# Reading a minibinder's interface with thioredoxin

The target is thioredoxin from Synechococcus elongatus: MLPVVTAQTFSAEVLQAKDPVLVYFWAAWCGPCRLLTPCLEQWHQTASQNLRVVSINADENFTLANRYRLATLPTLIWFADGRIRDRLEGISDREALQTFLKRYQPVANAV

The starting design is a 69-residue minibinder: NIKEEVIKRIEKLLKKLEKKVSYDQDAFIRYMMLEKLLEAVKAGKFDEEELEVALDWVQFYKEIEERNQ

Predicted complex (target, then binder):
């Protein structure tokens, strides 16, 4: 259920987005990714307005995987105003993910 | 040529990672990423710019392995 982004749509969907975007890099063969994806889908459906989660298949988008220096999967990168705000690599448990997601909730009045 | 150099470097790094995949989850992830990259390079679908990206990618993973030693 997460929107899919590719190297061809990345600039329009992420870098040029007016609202903050959480980018989720995954791959089908990544065991922890299979567990994380449903959790992110639920979070996305319950998130406040102006928060977006998009997914990128890392093994189908090598240029993006290289550009953002993915040392492992899953990797979450927070973008706002076309800039990286923070990243979380190698999530293996739900508690770490929830802490990360809560920490970077968008502020609607940012310039 | 650059394609052959990329393949050679990927295969060398895969051999190092293969020894770790049974006990290091991050090493398994990097191994699978490199294996997918190798498949794409061998399939002949990469232009010269993409091969430079692949070379840069392999160097990045090599540096990670050196830090872990």
């Amino acid at each position: 259920m997460l929107p899919v982004v590719t190297a061809q749509t990345f600039s329009a969907e992420v870098l040029q987005a007016k609202d903050p975007v959480l980018v989720y890099f995954w791959a089908a063969w990544c065991g922890p990714c299979r567990l994380l994806t449903p959790c992110l889908e639920q979070w996305h459906q319950t998130a406040s307005q102006n928060l977006r989660v998009v997914s990128i298949n890392a093994d189908e988008n090598f240029t993006l995987a290289n550009r953002y220096r993915l040392a492992t999967l899953p990797t979450l990168i927070w973008f706002a105003d076309g800039r990286i705000r923070d990243r979380l690599e190698g999530i293996s448990d739900r508690e770490a993910l929830q802490t990360f997601l809560k920490r970077y909730q968008p502020v609607a009045n940012a310039v | 040529n650059i394609k052959e150099e990329v393949i050679k470097r990927i295969e060398k790094l895969l051999k190092k990672l293969e020894k770790k995949v049974s006990y290091d989850q991050d090493a398994f992830i990097r191994y699978m990423m490199l294996e997918k990259l190798l498949e794409a390079v061998k399939a002949g679908k990469f232009d010269e710019e993409e091969l430079e990206v692949a070379l840069d990618w392999v160097q990045f993973y090599k540096e990670i392995e050196e830090r872990n030693q």

The binder's second helix lies against target Trp29 and the loop from Ala71 to Leu73, then reaches toward target Asp59 and Phe62. Its third helix covers the target stretch from Thr63 to Ala71. All structures and all gains or losses in binding described here are computed, and none has been checked by experiment.

Each round makes one or more swaps in the template, the best binder so far. Residues belong to the binder unless marked as the target's.

## The two contact helices

How does Q25M+I29E+I64F, spanning both helices, affect the design? The calculation strongly disfavors it. In the template, Ile29 nestles against target Trp29, Cys30, Thr72 and Leu73, Gln25 grazes target Pro32, and Ile64 meets target Ala71. The variant cannot be placed reliably. Burying a charge at position 29 is a plausible cause, though that swap is not isolated.

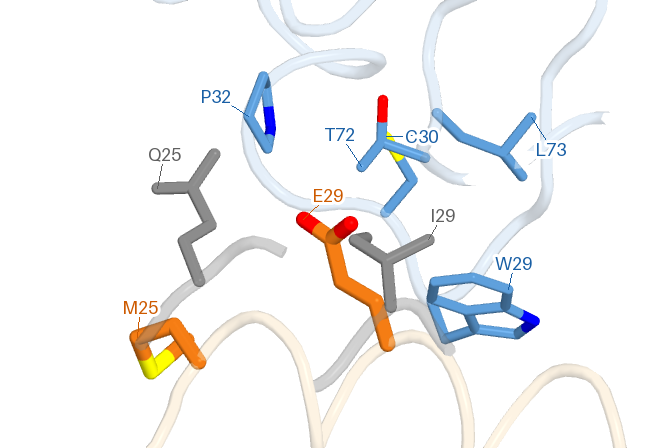
I29E and Q25M near target Trp29, Pro32 and Leu73, with old side chains gray, new ones orange and target residues blue. Dashes in these pictures mark polar contacts in a single prediction; the text goes by what most predictions agree on, which may be fewer bonds.

What follows from L37Y+F46V+D56S, in the two helices and their connecting loop? The modelled interaction gets weaker. Tyr37 still rests on target Phe62, but Val46 loses that contact. Ser56 offers a hydrogen bond to target Arg69, whereas Asp56 forms a salt bridge there and also bonds to target Asn66. Either loss could matter.

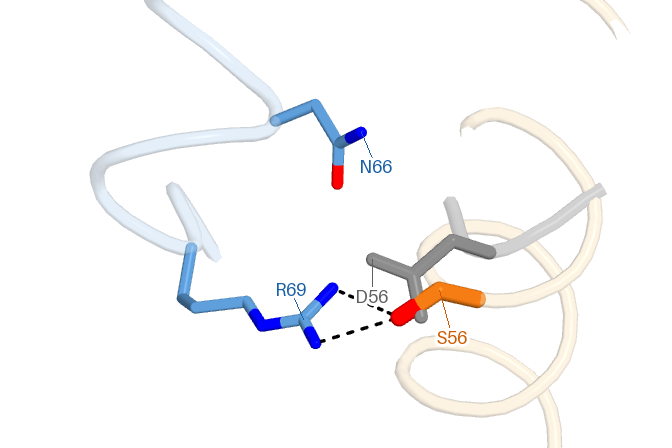
D56S beside target Asn66 and Arg69.

How does I29L+M32T+V53Q, again across both helices, compare? It is far inferior by the score. Leu29 shifts toward target Leu70 and Ala71, Thr32 leaves target Trp29, and Gln53 gives up valine's packing on target Thr63 and Asn66. Gln25 and Phe28 gain contacts, but Arg30 loses its hydrogen bond to the target's Ala71 backbone, suggesting a displaced helix.

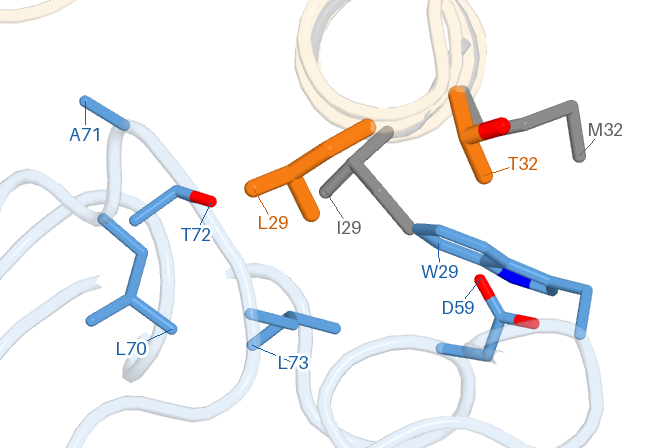
I29L and M32T near target Trp29, Asp59 and Leu70 to Leu73, with the old binder laid onto the new pose.

What does V53F do alone in the third helix? It is predicted to impair binding greatly. Phe53 keeps contact with target Thr63, and its backbone bonds to target Asn66, but Asp56 loses its own bond to that asparagine. The ring may be too bulky for the neighboring polar arrangement.

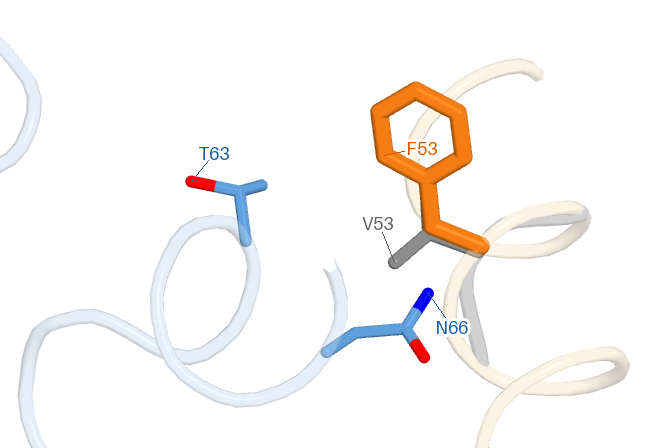
V53F beside target Thr63 and Asn66.

## Around target Trp29 and Thr72

Where does Q25M+I29F+L37M, all in the second helix, leave the design? The modelled interaction becomes much weaker. Met37 preserves packing on target Phe62, while Met25 finds no lasting partner. Phe29 lacks isoleucine's contact with target Cys30, and Arg30's bond to target Ala71 disappears, perhaps because the ring changes how the helix sits.

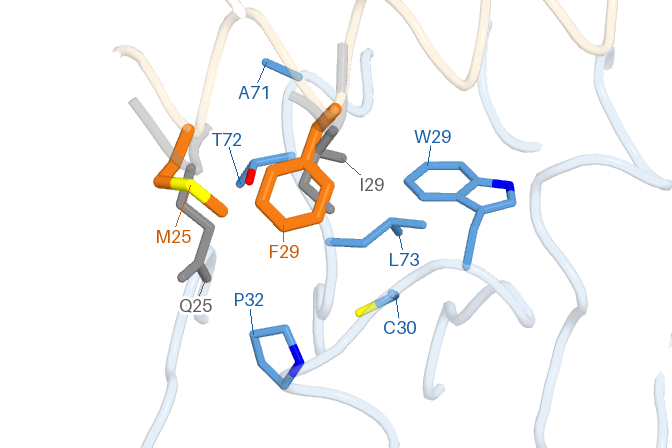
I29F and Q25M with target Trp29, Cys30, Pro32 and Ala71 to Leu73.

What happens with I29V+M32Q+Y61F, which involves both helices? It is heavily disfavored by the calculation. Val29 no longer reaches target Cys30, although Gln32 stays against target Trp29. Without a hydroxyl, Phe61 cannot make tyrosine's hydrogen bond to the target's Leu70 backbone. Arg30's bond also goes, so several losses may add up.

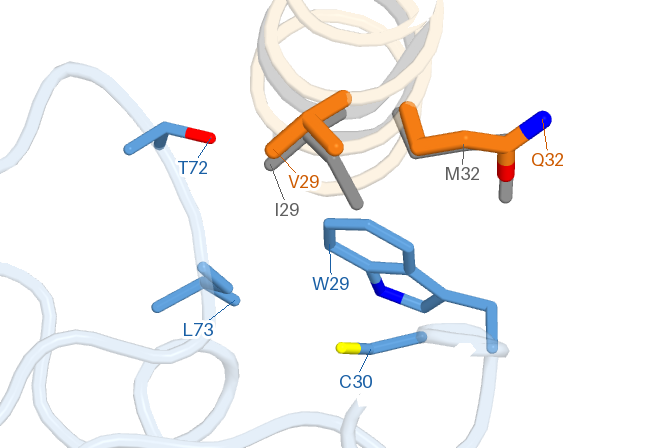
I29V and M32Q near target Trp29, Cys30, Thr72 and Leu73.

How does the second helix respond to I29M+K36M+L37N? Predicted binding drops sharply, and no dependable bound arrangement emerges. The swaps replace the branched Ile29, remove a positive charge beside target Asp59, and put a polar amide where leucine covers target Phe62. Their separate effects are unknown.

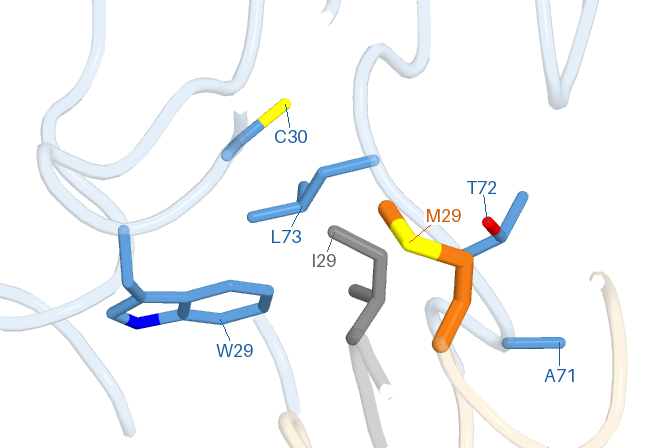
I29M with target Trp29, Cys30 and Ala71 to Leu73.

What comes of D26E+F28Y+I29L, near the start of that helix? The variant is much inferior by the score. The longer Glu26 loses aspartate's hydrogen bond to target Thr72, and Leu29 also loses contact with that threonine. Tyr28, like phenylalanine, only brushes target Trp29. With Arg30's bond gone too, the hold on the target loop appears looser.

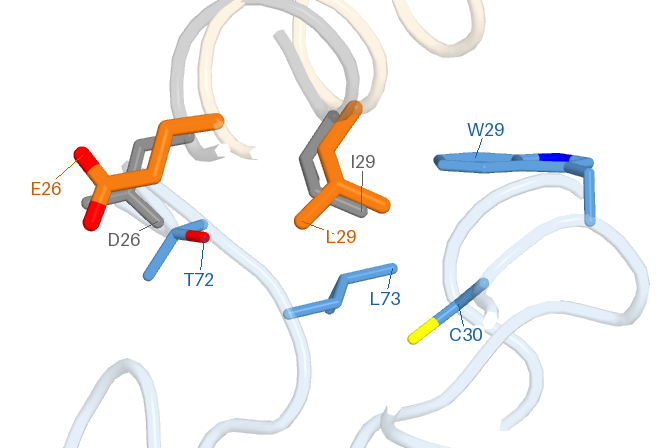
I29L and D26E near target Trp29, Cys30, Thr72 and Leu73.

## Target Phe62 and the Arg69 loop

What is the effect of M33K+L37I+Y61T across the two helices? The calculation disfavors it by a wide margin. In the template, Met33 lies among target Trp29, Ala58 and Phe62, Leu37 shares that phenylalanine, and Tyr61 bonds to target Leu70. The variant's placement is uncertain, but lysine would plausibly suit this nonpolar patch poorly.

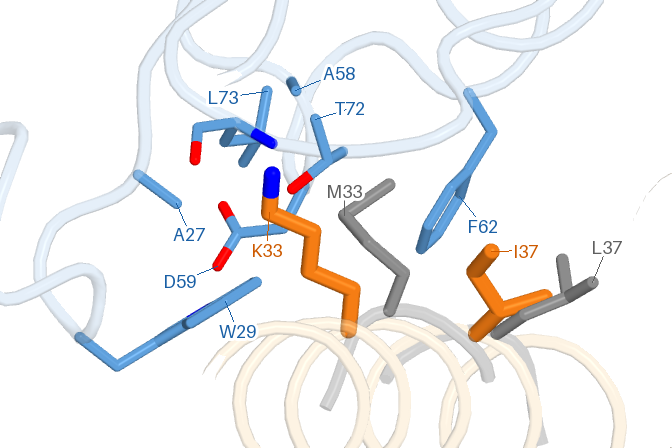
M33K and L37I near target Trp29, Ala58 and Phe62, with the variant laid onto the earlier design's pose.

How do the aromatic swaps M32F+L37F+F60Y fare? They are predicted to impair binding severely. Met32 and Leu37 originally meet target Trp29 and Phe62 respectively, while Phe60 in the third helix lies on target Arg69 and Ala71. Crowding is possible, but there is no trustworthy complex to show it.

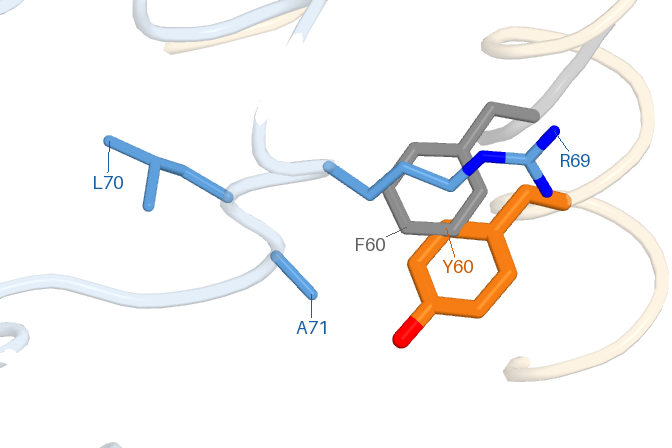
F60Y beside target Arg69, Leu70 and Ala71.

What about R30K+V53S+F60W, mostly in the third helix? The modelled interaction gets far weaker. Ser53 trades packing for hydrogen bonding to target Asn66, and Trp60 adds contact with target Leu70. However, Lys30 lacks arginine's bond to the target's Ala71 backbone, and Met33 shifts away from target Ala58. New contacts apparently need not repay those lost.

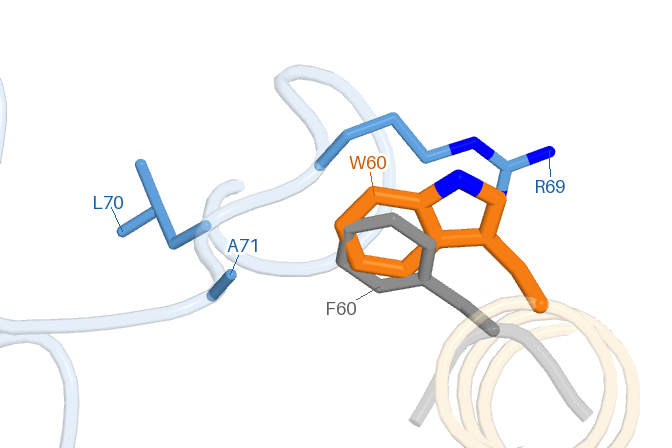
F60W beside target Arg69, Leu70 and Ala71.

## From target Trp29 to the acidic edge

What does I29L do by itself in the second helix? It is strongly disfavored by the calculation. Leucine keeps target Trp29 and Leu73 but loses target Cys30 and Thr72. Because the two side chains are isomers with similar hydrophobicity, shape is the likely explanation.

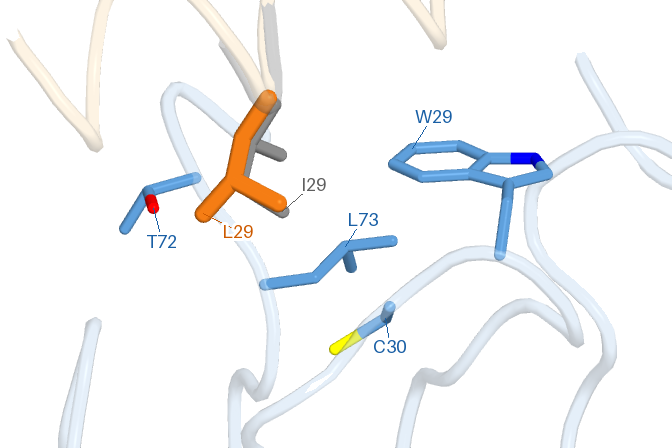
I29L with target Trp29, Cys30, Thr72 and Leu73.

What does A40K do farther along the same helix? It is predicted to improve binding, and this variant becomes the template. Ala40 merely skims target Phe62, whereas lysine reaches target Asp59, making a salt bridge and a hydrogen bond to its backbone. A long, positive side chain seems well matched to this acidic edge.

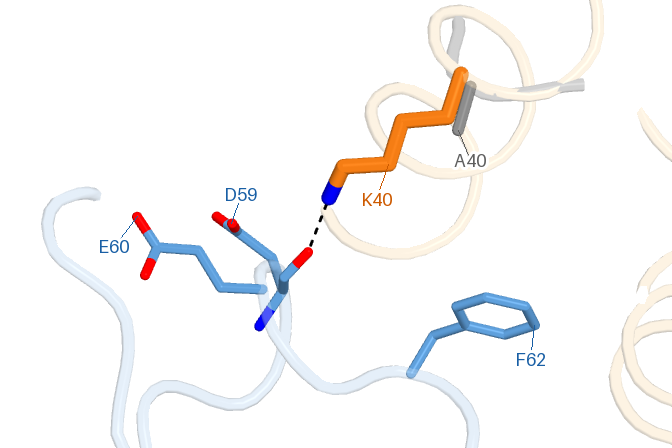
A40K with target Asp59, Glu60 and Phe62.

With Lys40 in place, how does I29G+M33N+W57N perform? It is far inferior by the score. The swaps remove Ile29 and Met33 from around target Trp29, and the third helix's Trp57 from target Ala65, Asn66 and Leu70. No reliable complex results, plausibly because so much nonpolar surface is gone. Glycine can also destabilize a helix.

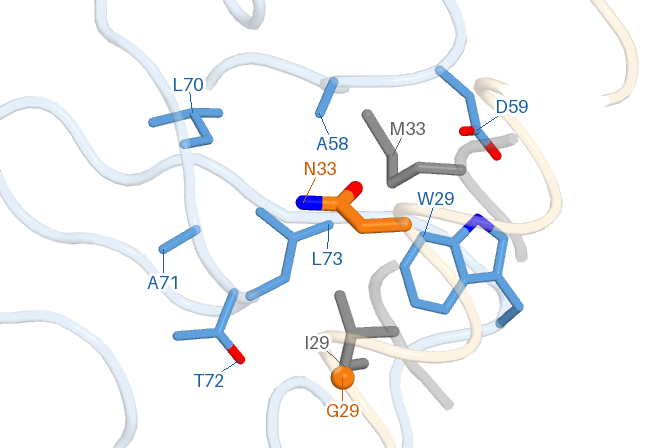
M33N and I29G near target Trp29, Ala58 and Leu70 to Leu73.

How does M32I, midway along the second helix, compare? The modelled interaction weakens. Isoleucine still touches target Trp29, but Gln25, Met33 and Leu37 lose target Pro32, Ala58 and Phe62 respectively. A stiffer, branched side chain may nudge its neighbors out of position.

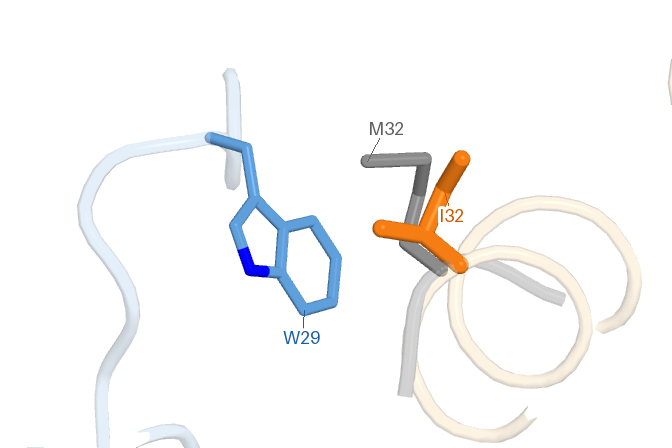
M32I beside target Trp29.

What changes with E50D in the third helix? Predicted binding stays about the same, and the template keeps Glu50. The shorter aspartate loses glutamate's packing on target Phe62, which suggests that this contact contributes little.

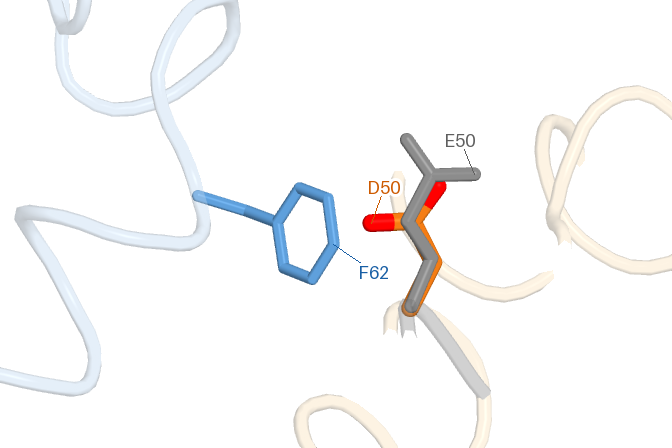
E50D beside target Phe62.

## Between target Trp29 and Leu70

How does I29L fare on the template carrying Lys40? It is again predicted to impair binding greatly. Leu29 keeps target Cys30 this time but still loses target Thr72, while Asp26 and Arg30 lose packing on the same loop. Both single-swap rounds thus point to a poorer fit around that threonine.

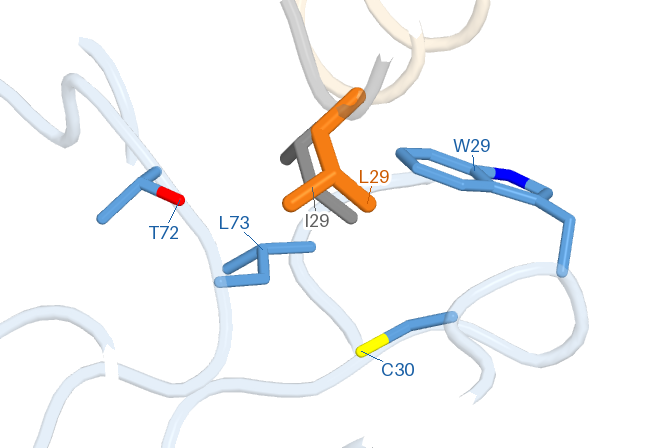
I29L among target Trp29, Cys30, Thr72 and Leu73.

What results from I29A+W57F+Y61L, across both helices? It is favored by the calculation, and all three swaps enter the template. Ala29 retains target Trp29 and Thr72 while giving up target Cys30 and Leu73. Phe57 leaves target Leu70 but keeps target Ala65 and Asn66, bonding to the latter through its own backbone. Leu61 loses tyrosine's hydrogen bond, and Lys40 gains a salt bridge to target Glu60. Smaller side chains may let the helices settle differently, but the contacts do not clearly explain the gain, and no single swap can claim it.

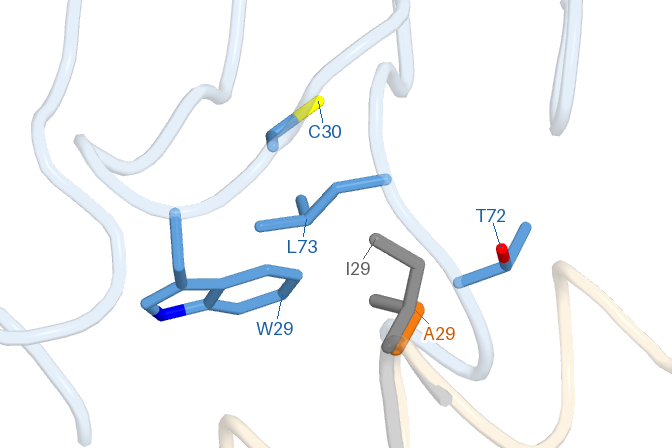
I29A with target Trp29, Cys30, Thr72 and Leu73.

What results from A29S+L37E+L61N in the same helices? The modelled interaction gets much weaker, with no convincing placement on the target. All three swaps add polarity: at Ala29 by target Trp29, at Leu37 on target Phe62, and at Leu61 on the fringe of target Leu70 and Ala71. Stripping water from these groups may cost too much.

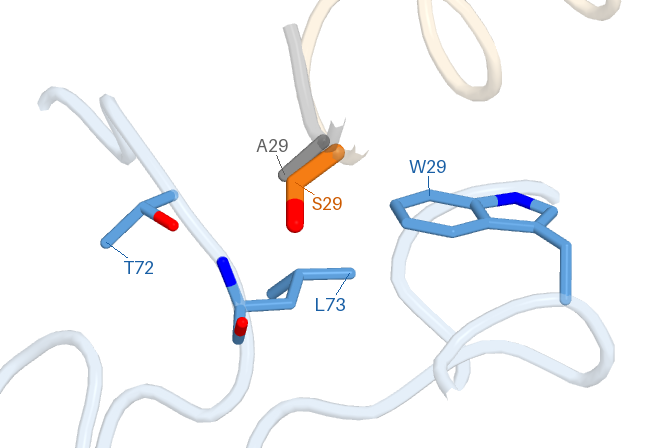
A29S near target Trp29, Thr72 and Leu73, with the variant laid onto the earlier design's pose.

## The whole interface

The best design carries I29A+A40K+W57F+Y61L and is far superior to the start by the score: NIKEEVIKRIEKLLKKLEKKVSYDQDAFARYMMLEKLLEKVKAGKFDEEELEVALDFVQFLKEIEERNQ

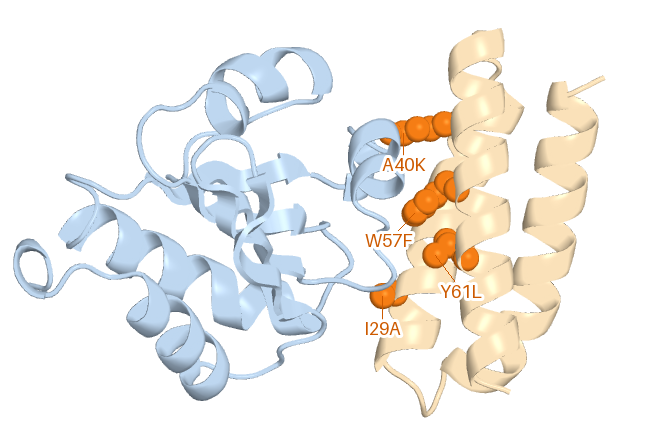
The final complex, with the target pale blue, the binder pale orange and side chains that differ from the start as orange spheres.

The predictions favor a nonpolar center. Ala29, Met32 and Met33 surround target Trp29, while Leu37, Phe46 and Val53 cover target Phe62. Phe57 rests on target Ala65 and Asn66, and Phe60 and Ile64 meet the loop around target Ala71. Position 29 appears sensitive to shape: isoleucine is preferred to leucine, and alanine is supported only alongside Phe57 and Leu61.

Around this center, the calculations favor matched polar partners: Asp26 for target Thr72, Arg30 for the target's Ala71 backbone, and Asp56 for target Asn66 and Arg69. Lys40, facing target Asp59 and Glu60, provides the only predicted gain traced to a single swap.

Single swaps argue against leucine at 29, isoleucine at 32 and phenylalanine at 53. Combined swaps suggest, less directly, avoiding polar or charged side chains at 29, 33 and 37, along with changes that cost Arg30 its hydrogen bond.